# Editing a nanobody against a bacterial cupin

The target is a bacterial Cupin 2 domain-containing protein, or possibly one domain of it. The modeled binding site consists mostly of loops, with a few strand residues alongside.

Target sequence: MPDNGNLLDRLPPPGGDESFDTLFERAGTRIERIVSHGHASPPGFWYDQEQAEWVIVVQGEAVLAFADGERREMRAGDWVTIAPHRRHRVESTGPATVWLAVHVDS

Starting nanobody (VHH, 123 residues): DVQLVESGGGLVQAGGSLRLSCAASGFTISSGMMYWGRQAPGKGREWVSGIRLSNGISYYASSVKGRFTISRDNAKNTLYLQMNNLKPEDTALYYCATIKPGAPGSSDDDFYWGQGTQVTVSS

Modelled complex:
Amino acid sequence: MPDNGNLLDRLPPPGGDESFDTLFERAGTRIERIVSHGHASPPGFWYDQEQAEWVIVVQGEAVLAFADGERREMRAGDWVTIAPHRRHRVESTGPATVWLAVHVDS
Amino acid sequence: DVQLVESGGGLVQAGGSLRLSCAASGFTISSGMMYWGRQAPGKGREWVSGIRLSNGISYYASSVKGRFTISRDNAKNTLYLQMNNLKPEDTALYYCATIKPGAPGSSDDDFYWGQGTQVTVSS
Repeated sequence: MPDNGNLLDRLPPPGGDESFDTLFERAGTRIERIVSHGHASPPGFWYDQEQAEWVIVVQGEAVLAFADGERREMRAGDWVTIAPHRRHRVESTGPATVWLAVHVDS
Repeated sequence: DVQLVESGGGLVQAGGSLRLSCAASGFTISSGMMYWGRQAPGKGREWVSGIRLSNGISYYASSVKGRFTISRDNAKNTLYLQMNNLKPEDTALYYCATIKPGAPGSSDDDFYWGQGTQVTVSS
């Protein structure tokens, strides 16, 4: 893994899959860049993760939905902490949406 | 043309194991996500597991966590579901699916779907 970079460089173009790039991984911590172009979670699919997640929208916009009914409209600069096992899904993303996600062991 | 063909279903006693396979053709399983879903008689569809194809990070429904393992073999273009400690409530048609390239994945028409393989767990 490179030891430096810019989250907004070398974005995958639209027309393909949502991309996930591991930027850092050590001792129960994983940091990844996610690039979405209108991608969403499949209907009825909920993430249920062992690690806590802190995630920020660096560019673009998204809507996160939680199984308890909360919805979060997120634009550049907005972040959320997702507790372990809190079920969530990506309801929508805009074009060229860049996320930075930090996953940590509890 | 893209095809997903499931196999490995059958009749098994409770507590038993099965390994399902989903052979993909017409595209290479190397990026994006793939999923296993199931539909029991008289019930709605539910997602069971998903996997990121590039790095193998996997997700599970709470009802199967610890019992089922999703995996893939990119060289064989095949997705797997290892099902252990099967229960009668796991009886269902099991199918694999993936989102069409460039599609948002927000509707059923955004997916390639397999036909499914039947799993029946007797008590």

The site takes in target loop residues Gly15 to Glu18, much of the stretch from Gly38 to Glu50, and strand residues Phe20, Arg30 and Glu32. Numbering is sequential along each chain and follows no antibody scheme. All structures and binding outcomes here are computed predictions, not measurements.

Each step edits the running best, initially the starting nanobody, and only improvements are carried forward.

## 1. p.Ser54Asn + p.Gly105Ala

Binder Ser54 in CDR2 has no steady target contact, while Gly105 in CDR3 grazes target Ala40 to Pro43. If both edits are made, binding is predicted to be better, and this becomes the running best.

Asn54 hydrogen-bonds to the target's Phe20 backbone, and Ala105 keeps the same light contacts. Binder Ile99 and Pro101 now pack against target Pro42 and Gly16, respectively. The new bond or a better-seated CDR3 could help, but neither edit is tested alone.

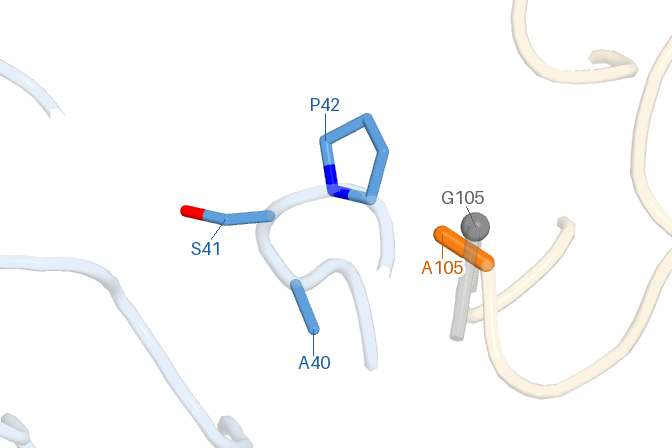
p.Gly105Ala beside target Ala40, Ser41 and Pro42, with the old side chain gray, the new one orange and target residues blue. These views use one predicted model apiece and draw its polar contacts as dashes; a bond that most other predictions lack is treated as absent in the text.

## 2. p.Ser58Thr + p.Pro101Asn

Binder Ser58 in CDR2 makes no lasting contact, and Pro101 in CDR3 rests on target Gly16. It would seem that the pair leaves predicted affinity much lower.

Thr58 also finds no partner, Asn101 only brushes target Gly15 to Asp17, and binder Ile99 loses target Pro42. Looser CDR3 packing is plausible, though this step cannot separate the edits.

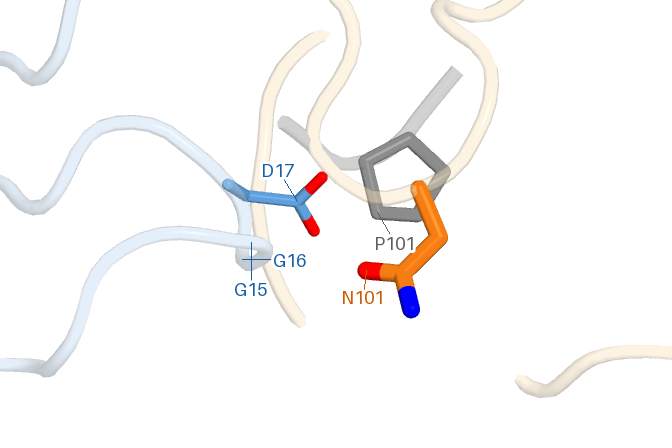
p.Pro101Asn beside target Gly15, Gly16 and Asp17.

## 3. p.Asn54Ile

Binder Asn54 hydrogen-bonds to the backbone of target Phe20. In the p.Asn54Ile variant, modeled recognition is improved over the running best, and the edit is kept.

Ile54 cannot form that side-chain bond and only skims Phe20, so the bond appears dispensable. The contacts do not explain the gain.

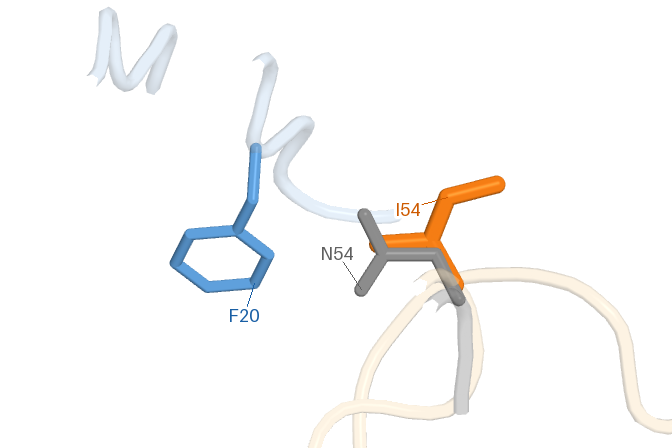
p.Asn54Ile next to target Phe20.

## 4. p.Gly102Ala

Binder Gly102 in CDR3 shares a backbone-to-backbone hydrogen bond with target Gly16. With alanine tried here, binding drops sharply, per the model.

Ala102 lies against target Gly15, and the bond is gone. Glycine probably permits a close approach or backbone shape that even a methyl group disturbs.

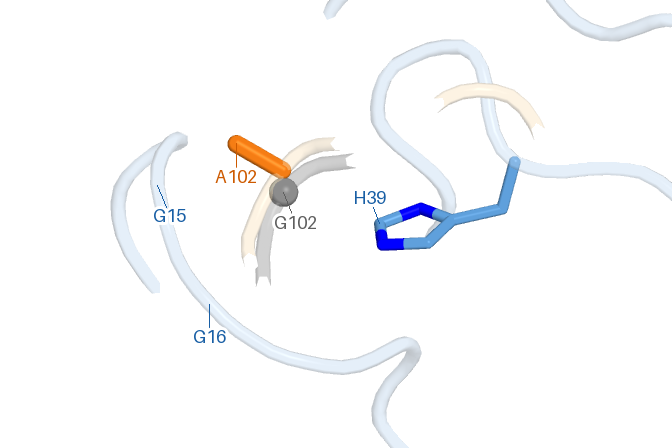
p.Gly102Ala with target Gly15, Gly16 and His39.

## 5. p.Pro104Ala

The backbone of binder Pro104 in CDR3 hydrogen-bonds to that of target Ala40. The binder carrying p.Pro104Ala roughly matches the running best in predicted binding, so proline stays.

Ala104 lacks the bond and lightly touches target Gly38 to Ala40. Neither the ring nor this bond seems to contribute much.

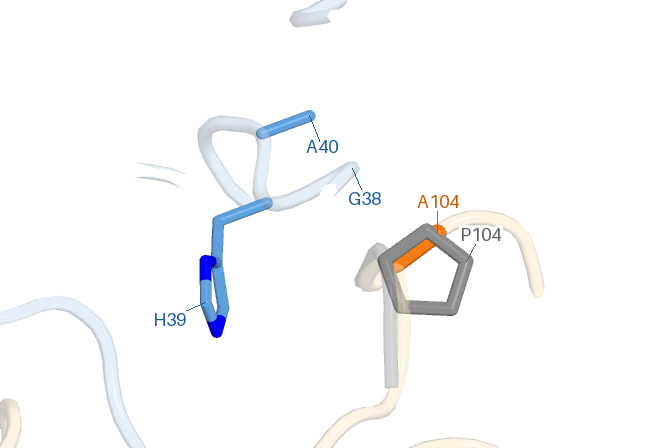
p.Pro104Ala beside target Gly38, His39 and Ala40.

## 6. p.Pro101Gln

Binder Pro101 sits against target Gly16. The p.Pro101Gln variant shows greatly reduced binding in the prediction.

Gln101 makes only glancing contact with target Gly15 to Asp17. A flexible polar chain probably cannot replace the compact ring, which also restrains the CDR3 backbone.

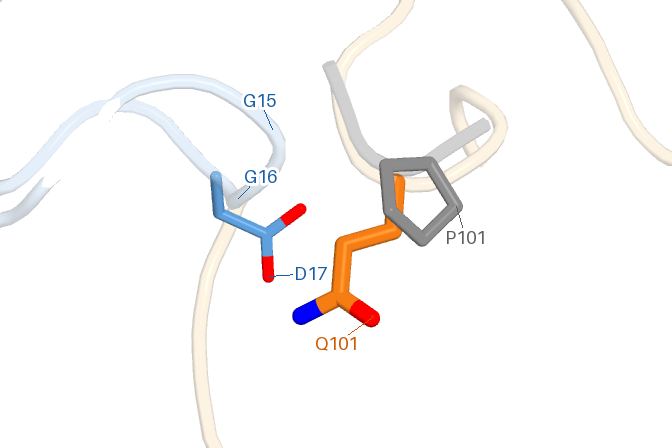
p.Pro101Gln near target Gly15, Gly16 and Asp17.

## 7. p.Tyr59Phe

Binder Tyr59 in CDR2 packs against target Phe45, Tyr47 and Gln49. If this edit is made, binding is expected to be far poorer.

Phe59 keeps the aromatic partners but loses Gln49, and binder Trp47 loses target Gly44. Only a hydroxyl is removed, which suggests that it helps seat this part of the interface.

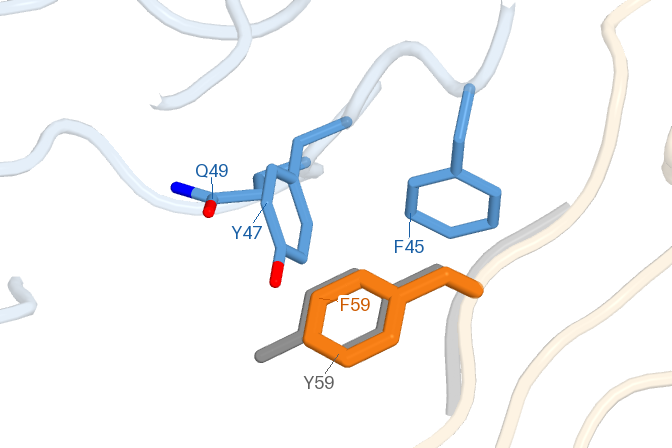
p.Tyr59Phe with target Phe45, Tyr47 and Gln49.

## 8. p.Pro101Asn

Binder Pro101, resting on target Gly16, now becomes asparagine with no accompanying edit. This would seem to leave computed affinity lower.

Asn101 just grazes target Gly15 and Asp17, so lost Gly16 packing may contribute. The larger drop in step 2 could involve p.Ser58Thr, but those designs also differ at binder position 54.

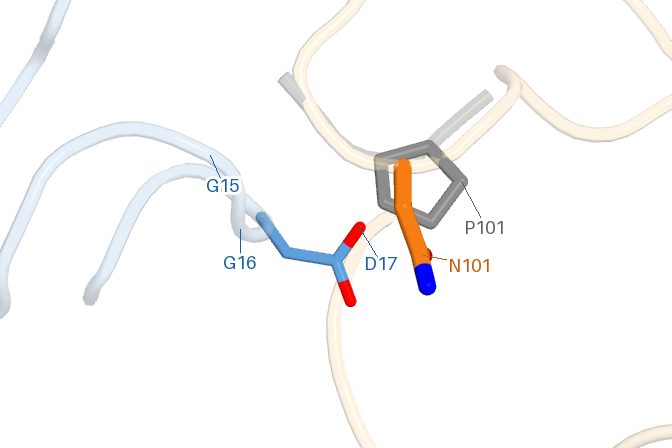
p.Pro101Asn near target Gly15, Gly16 and Asp17.

## 9. p.Tyr35Ile

Binder Tyr35 in CDR1 lies against target Pro42 and Phe45. In the p.Tyr35Ile variant, predicted recognition is far poorer than in the running best.

The complex cannot be modeled reliably, so its contacts are unknown. A short, branched side chain probably cannot supply the flat face that suits proline and phenylalanine rings.

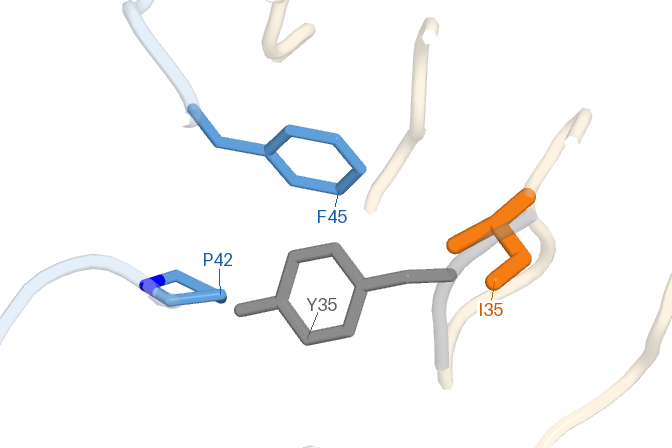
p.Tyr35Ile beside target Pro42 and Phe45.

## 10. p.Ser31Arg

Binder Ser31 in CDR1 hydrogen-bonds to target Asp17. With arginine tried here, binding holds about steady, per the model, and serine stays.

Arg31 packs against Asp17 without forming a salt bridge, despite the opposite charges. The packing may simply offset the lost hydrogen bond.

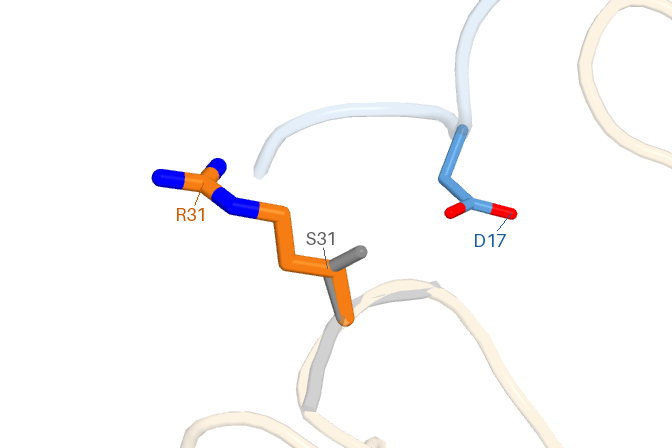
p.Ser31Arg next to target Asp17.

## 11. p.Pro101Leu

Binder Pro101, packed against target Gly16, is replaced by a larger nonpolar residue. The binder carrying p.Pro101Leu is predicted to fall far short of the running best.

Leu101 does pack against target Gly16 and Asp17, so contact alone seems insufficient. Together with asparagine and glutamine, this points to proline's control of loop shape.

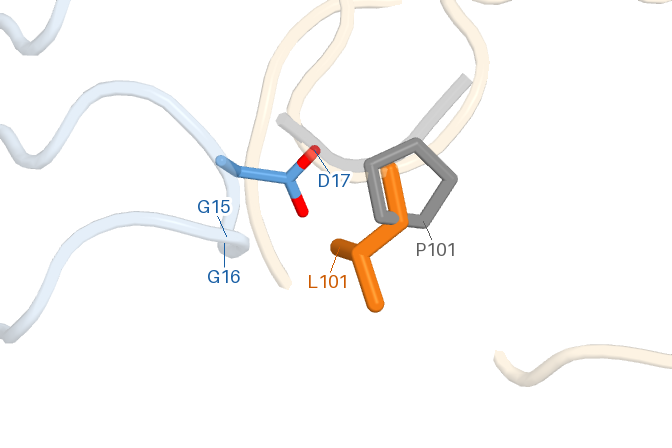
p.Pro101Leu with target Gly15, Gly16 and Asp17.

## 12. p.Asn55Asp

Binder Asn55 in CDR2 has only faint contact with target Thr22. The p.Asn55Asp variant shows improved binding in the model and becomes the running best.

Asp55 sits near target Glu32, a normally unfavorable pairing of like charges, and binder Pro104 loses its backbone bond to target Ala40. These contacts do not account for the improvement.

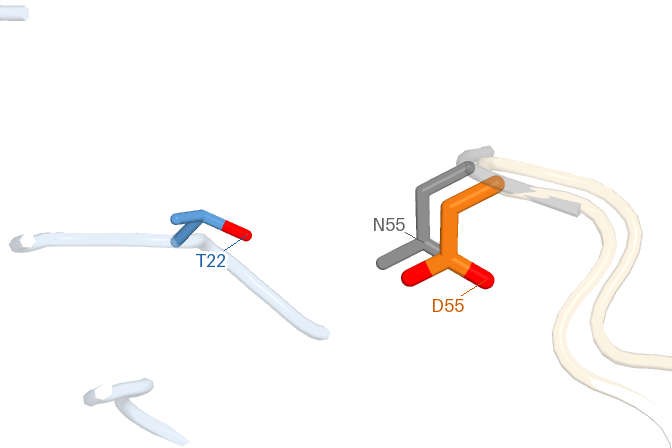
p.Asn55Asp near target Thr22.

## 13. p.Gly32Tyr + p.Tyr35Thr

In CDR1, binder Gly32 skims target Asp17 and Glu18, while Tyr35 packs against target Pro42 and Phe45. If both edits are made, binding is expected to be much poorer.

No dependable pose emerges. Losing the Tyr35 ring would fit step 9, but added bulk at position 32 may also matter.

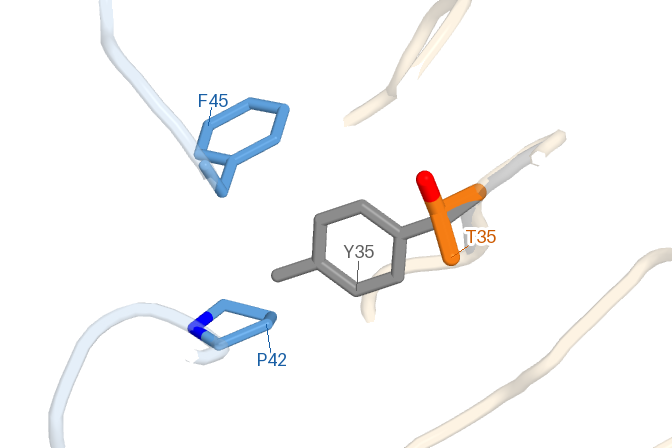
p.Tyr35Thr beside target Pro42 and Phe45, with the variant laid onto the earlier design's pose.

## 14. p.Pro101Asn

Binder Pro101 still rests on target Gly16 in the running best, which now includes Asp55. It would seem that asparagine again leaves predicted affinity lower.

Asn101 only brushes target Gly15 to Asp17. Binder Met33 loses target Tyr47 and binder Ile99 loses target Pro42, suggesting that the proline supports packing beyond its own position.

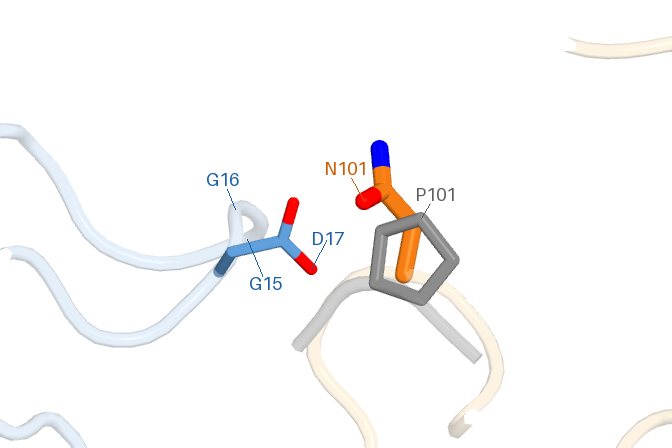
p.Pro101Asn with target Gly15, Gly16 and Asp17.

## 15. p.Ala105Trp

Binder Ala105 lightly touches target Ala40 to Pro43. In the p.Ala105Trp variant, computed recognition is far poorer than in the running best.

The model cannot place this binder with confidence. Glycine and alanine both fit here, so tryptophan is probably too large for the space beside the target loop.

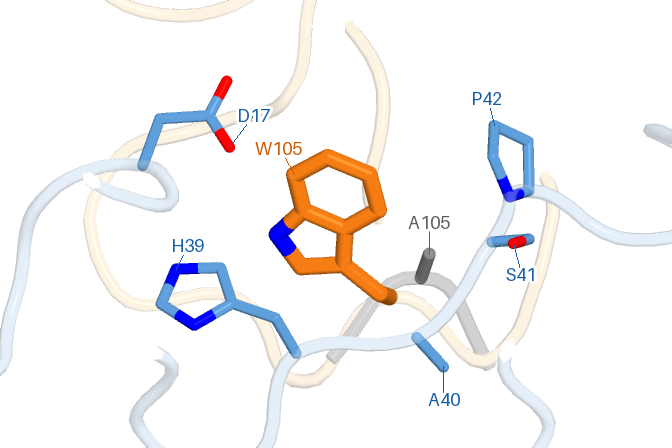
p.Ala105Trp among target Asp17, His39, Ala40, Ser41 and Pro42.

## 16. p.Gly50Phe

Binder Gly50 in CDR2 just reaches target Phe45. With phenylalanine tried here, modeled binding drops steeply.

Phe50 packs against target Phe45 and Tyr47, and binder Gly32, Met33 and Lys65 gain contacts with target Asp17, Phe20 and Asp48, respectively. However, binder Tyr35 loses Phe45, Met33 loses Tyr47, and Ser31 loses its hydrogen bond to Asp17. The new ring seems to displace a better arrangement.

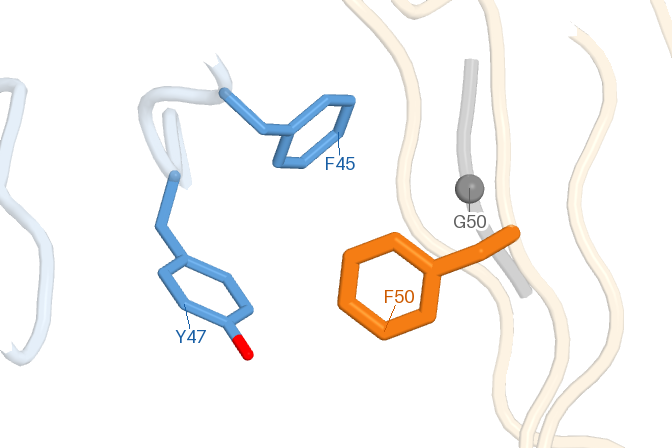
p.Gly50Phe beside target Phe45 and Tyr47.

## 17. p.Gly50Thr + p.Ala105Leu

Binder Gly50 grazes target Phe45, and binder Ala105 grazes target Ala40 to Pro43. The binder carrying both edits is predicted to underperform the running best by a wide margin.

Its placement is too uncertain to assign contacts. Crowding would agree with steps 15 and 16, although either edit or both could be responsible.

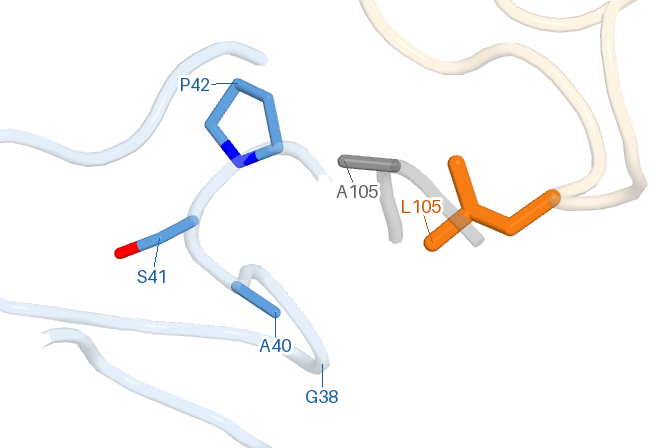
p.Ala105Leu near target Gly38, Ala40, Ser41 and Pro42, with the variant laid onto the earlier design's pose.

## 18. p.Tyr59Leu

Binder Tyr59 now packs against target Phe45 and Tyr47. The p.Tyr59Leu variant shows strongly reduced predicted binding.

Leu59 keeps those partners, yet binder Met33, Ile99 and Pro101 lose their packing against target Tyr47, Pro42 and Gly16, respectively. Given step 7, the whole tyrosine, ring and hydroxyl, probably helps orient the binder.

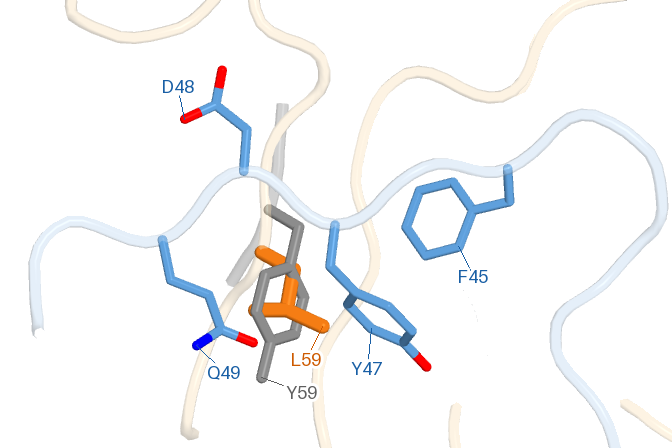
p.Tyr59Leu with target Phe45, Tyr47, Asp48 and Gln49.

## 19. p.Gly102Lys

Binder Gly102 hydrogen-bonds to target Gly16, backbone to backbone. If lysine is put here, binding is predicted to be far poorer.

Like alanine, Lys102 trades that bond for packing against target Gly15. Binder Ile99 and Pro101 also lose their packing, supporting the inference that a side chain here unseats CDR3.

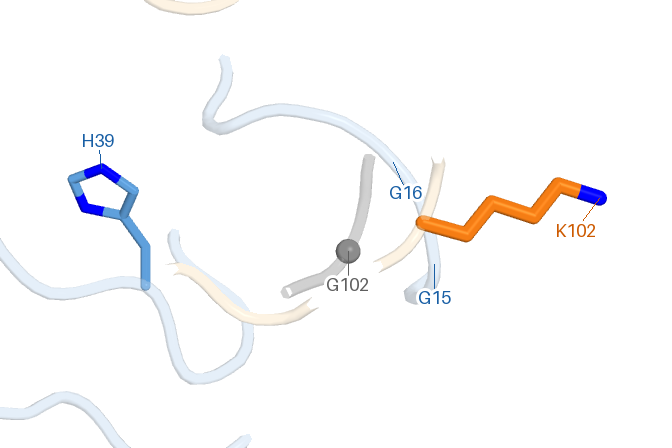
p.Gly102Lys beside target Gly15, Gly16 and His39.

## The overall best design

The best design carries p.Ser54Ile + p.Asn55Asp + p.Gly105Ala, accumulated in steps 1, 3 and 12. It is predicted to bind far better than the starting nanobody, and its interface is modeled with confidence.

Final sequence: DVQLVESGGGLVQAGGSLRLSCAASGFTISSGMMYWGRQAPGKGREWVSGIRLIDGISYYASSVKGRFTISRDNAKNTLYLQMNNLKPEDTALYYCATIKPGAPASSDDDFYWGQGTQVTVSS

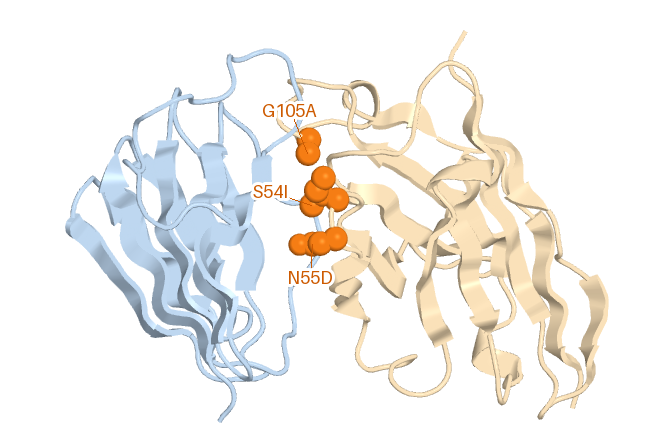
The whole final complex, with the target pale blue, the binder pale orange and side chains that differ from the start as orange spheres.

## What this target wants from a binder

The predictions favor aromatic packing over target Pro42 to Tyr47, with tyrosine at binder positions 35 and 59. Binder Met33, Trp47, Ile99 and Phe111 share this surface, while Arg52 and Lys65 form salt bridges with target Glu32 and Glu50, respectively. No edit tests these supporting residues.

At target Gly16, the predictions favor binder Pro101 and Gly102, apparently a rigid ring followed by a backbone free to approach and hydrogen-bond. They also favor Ile54 and Asp55, for reasons the contacts leave open. Arginine at 31 and alanine at 104 are tolerated without benefit.

Small residues are favored at binder positions 50 and 105, here glycine and alanine. The predictions argue against adding bulk there, replacing Pro101 or Gly102, or trimming either tyrosine, even when the replacement makes contacts of its own.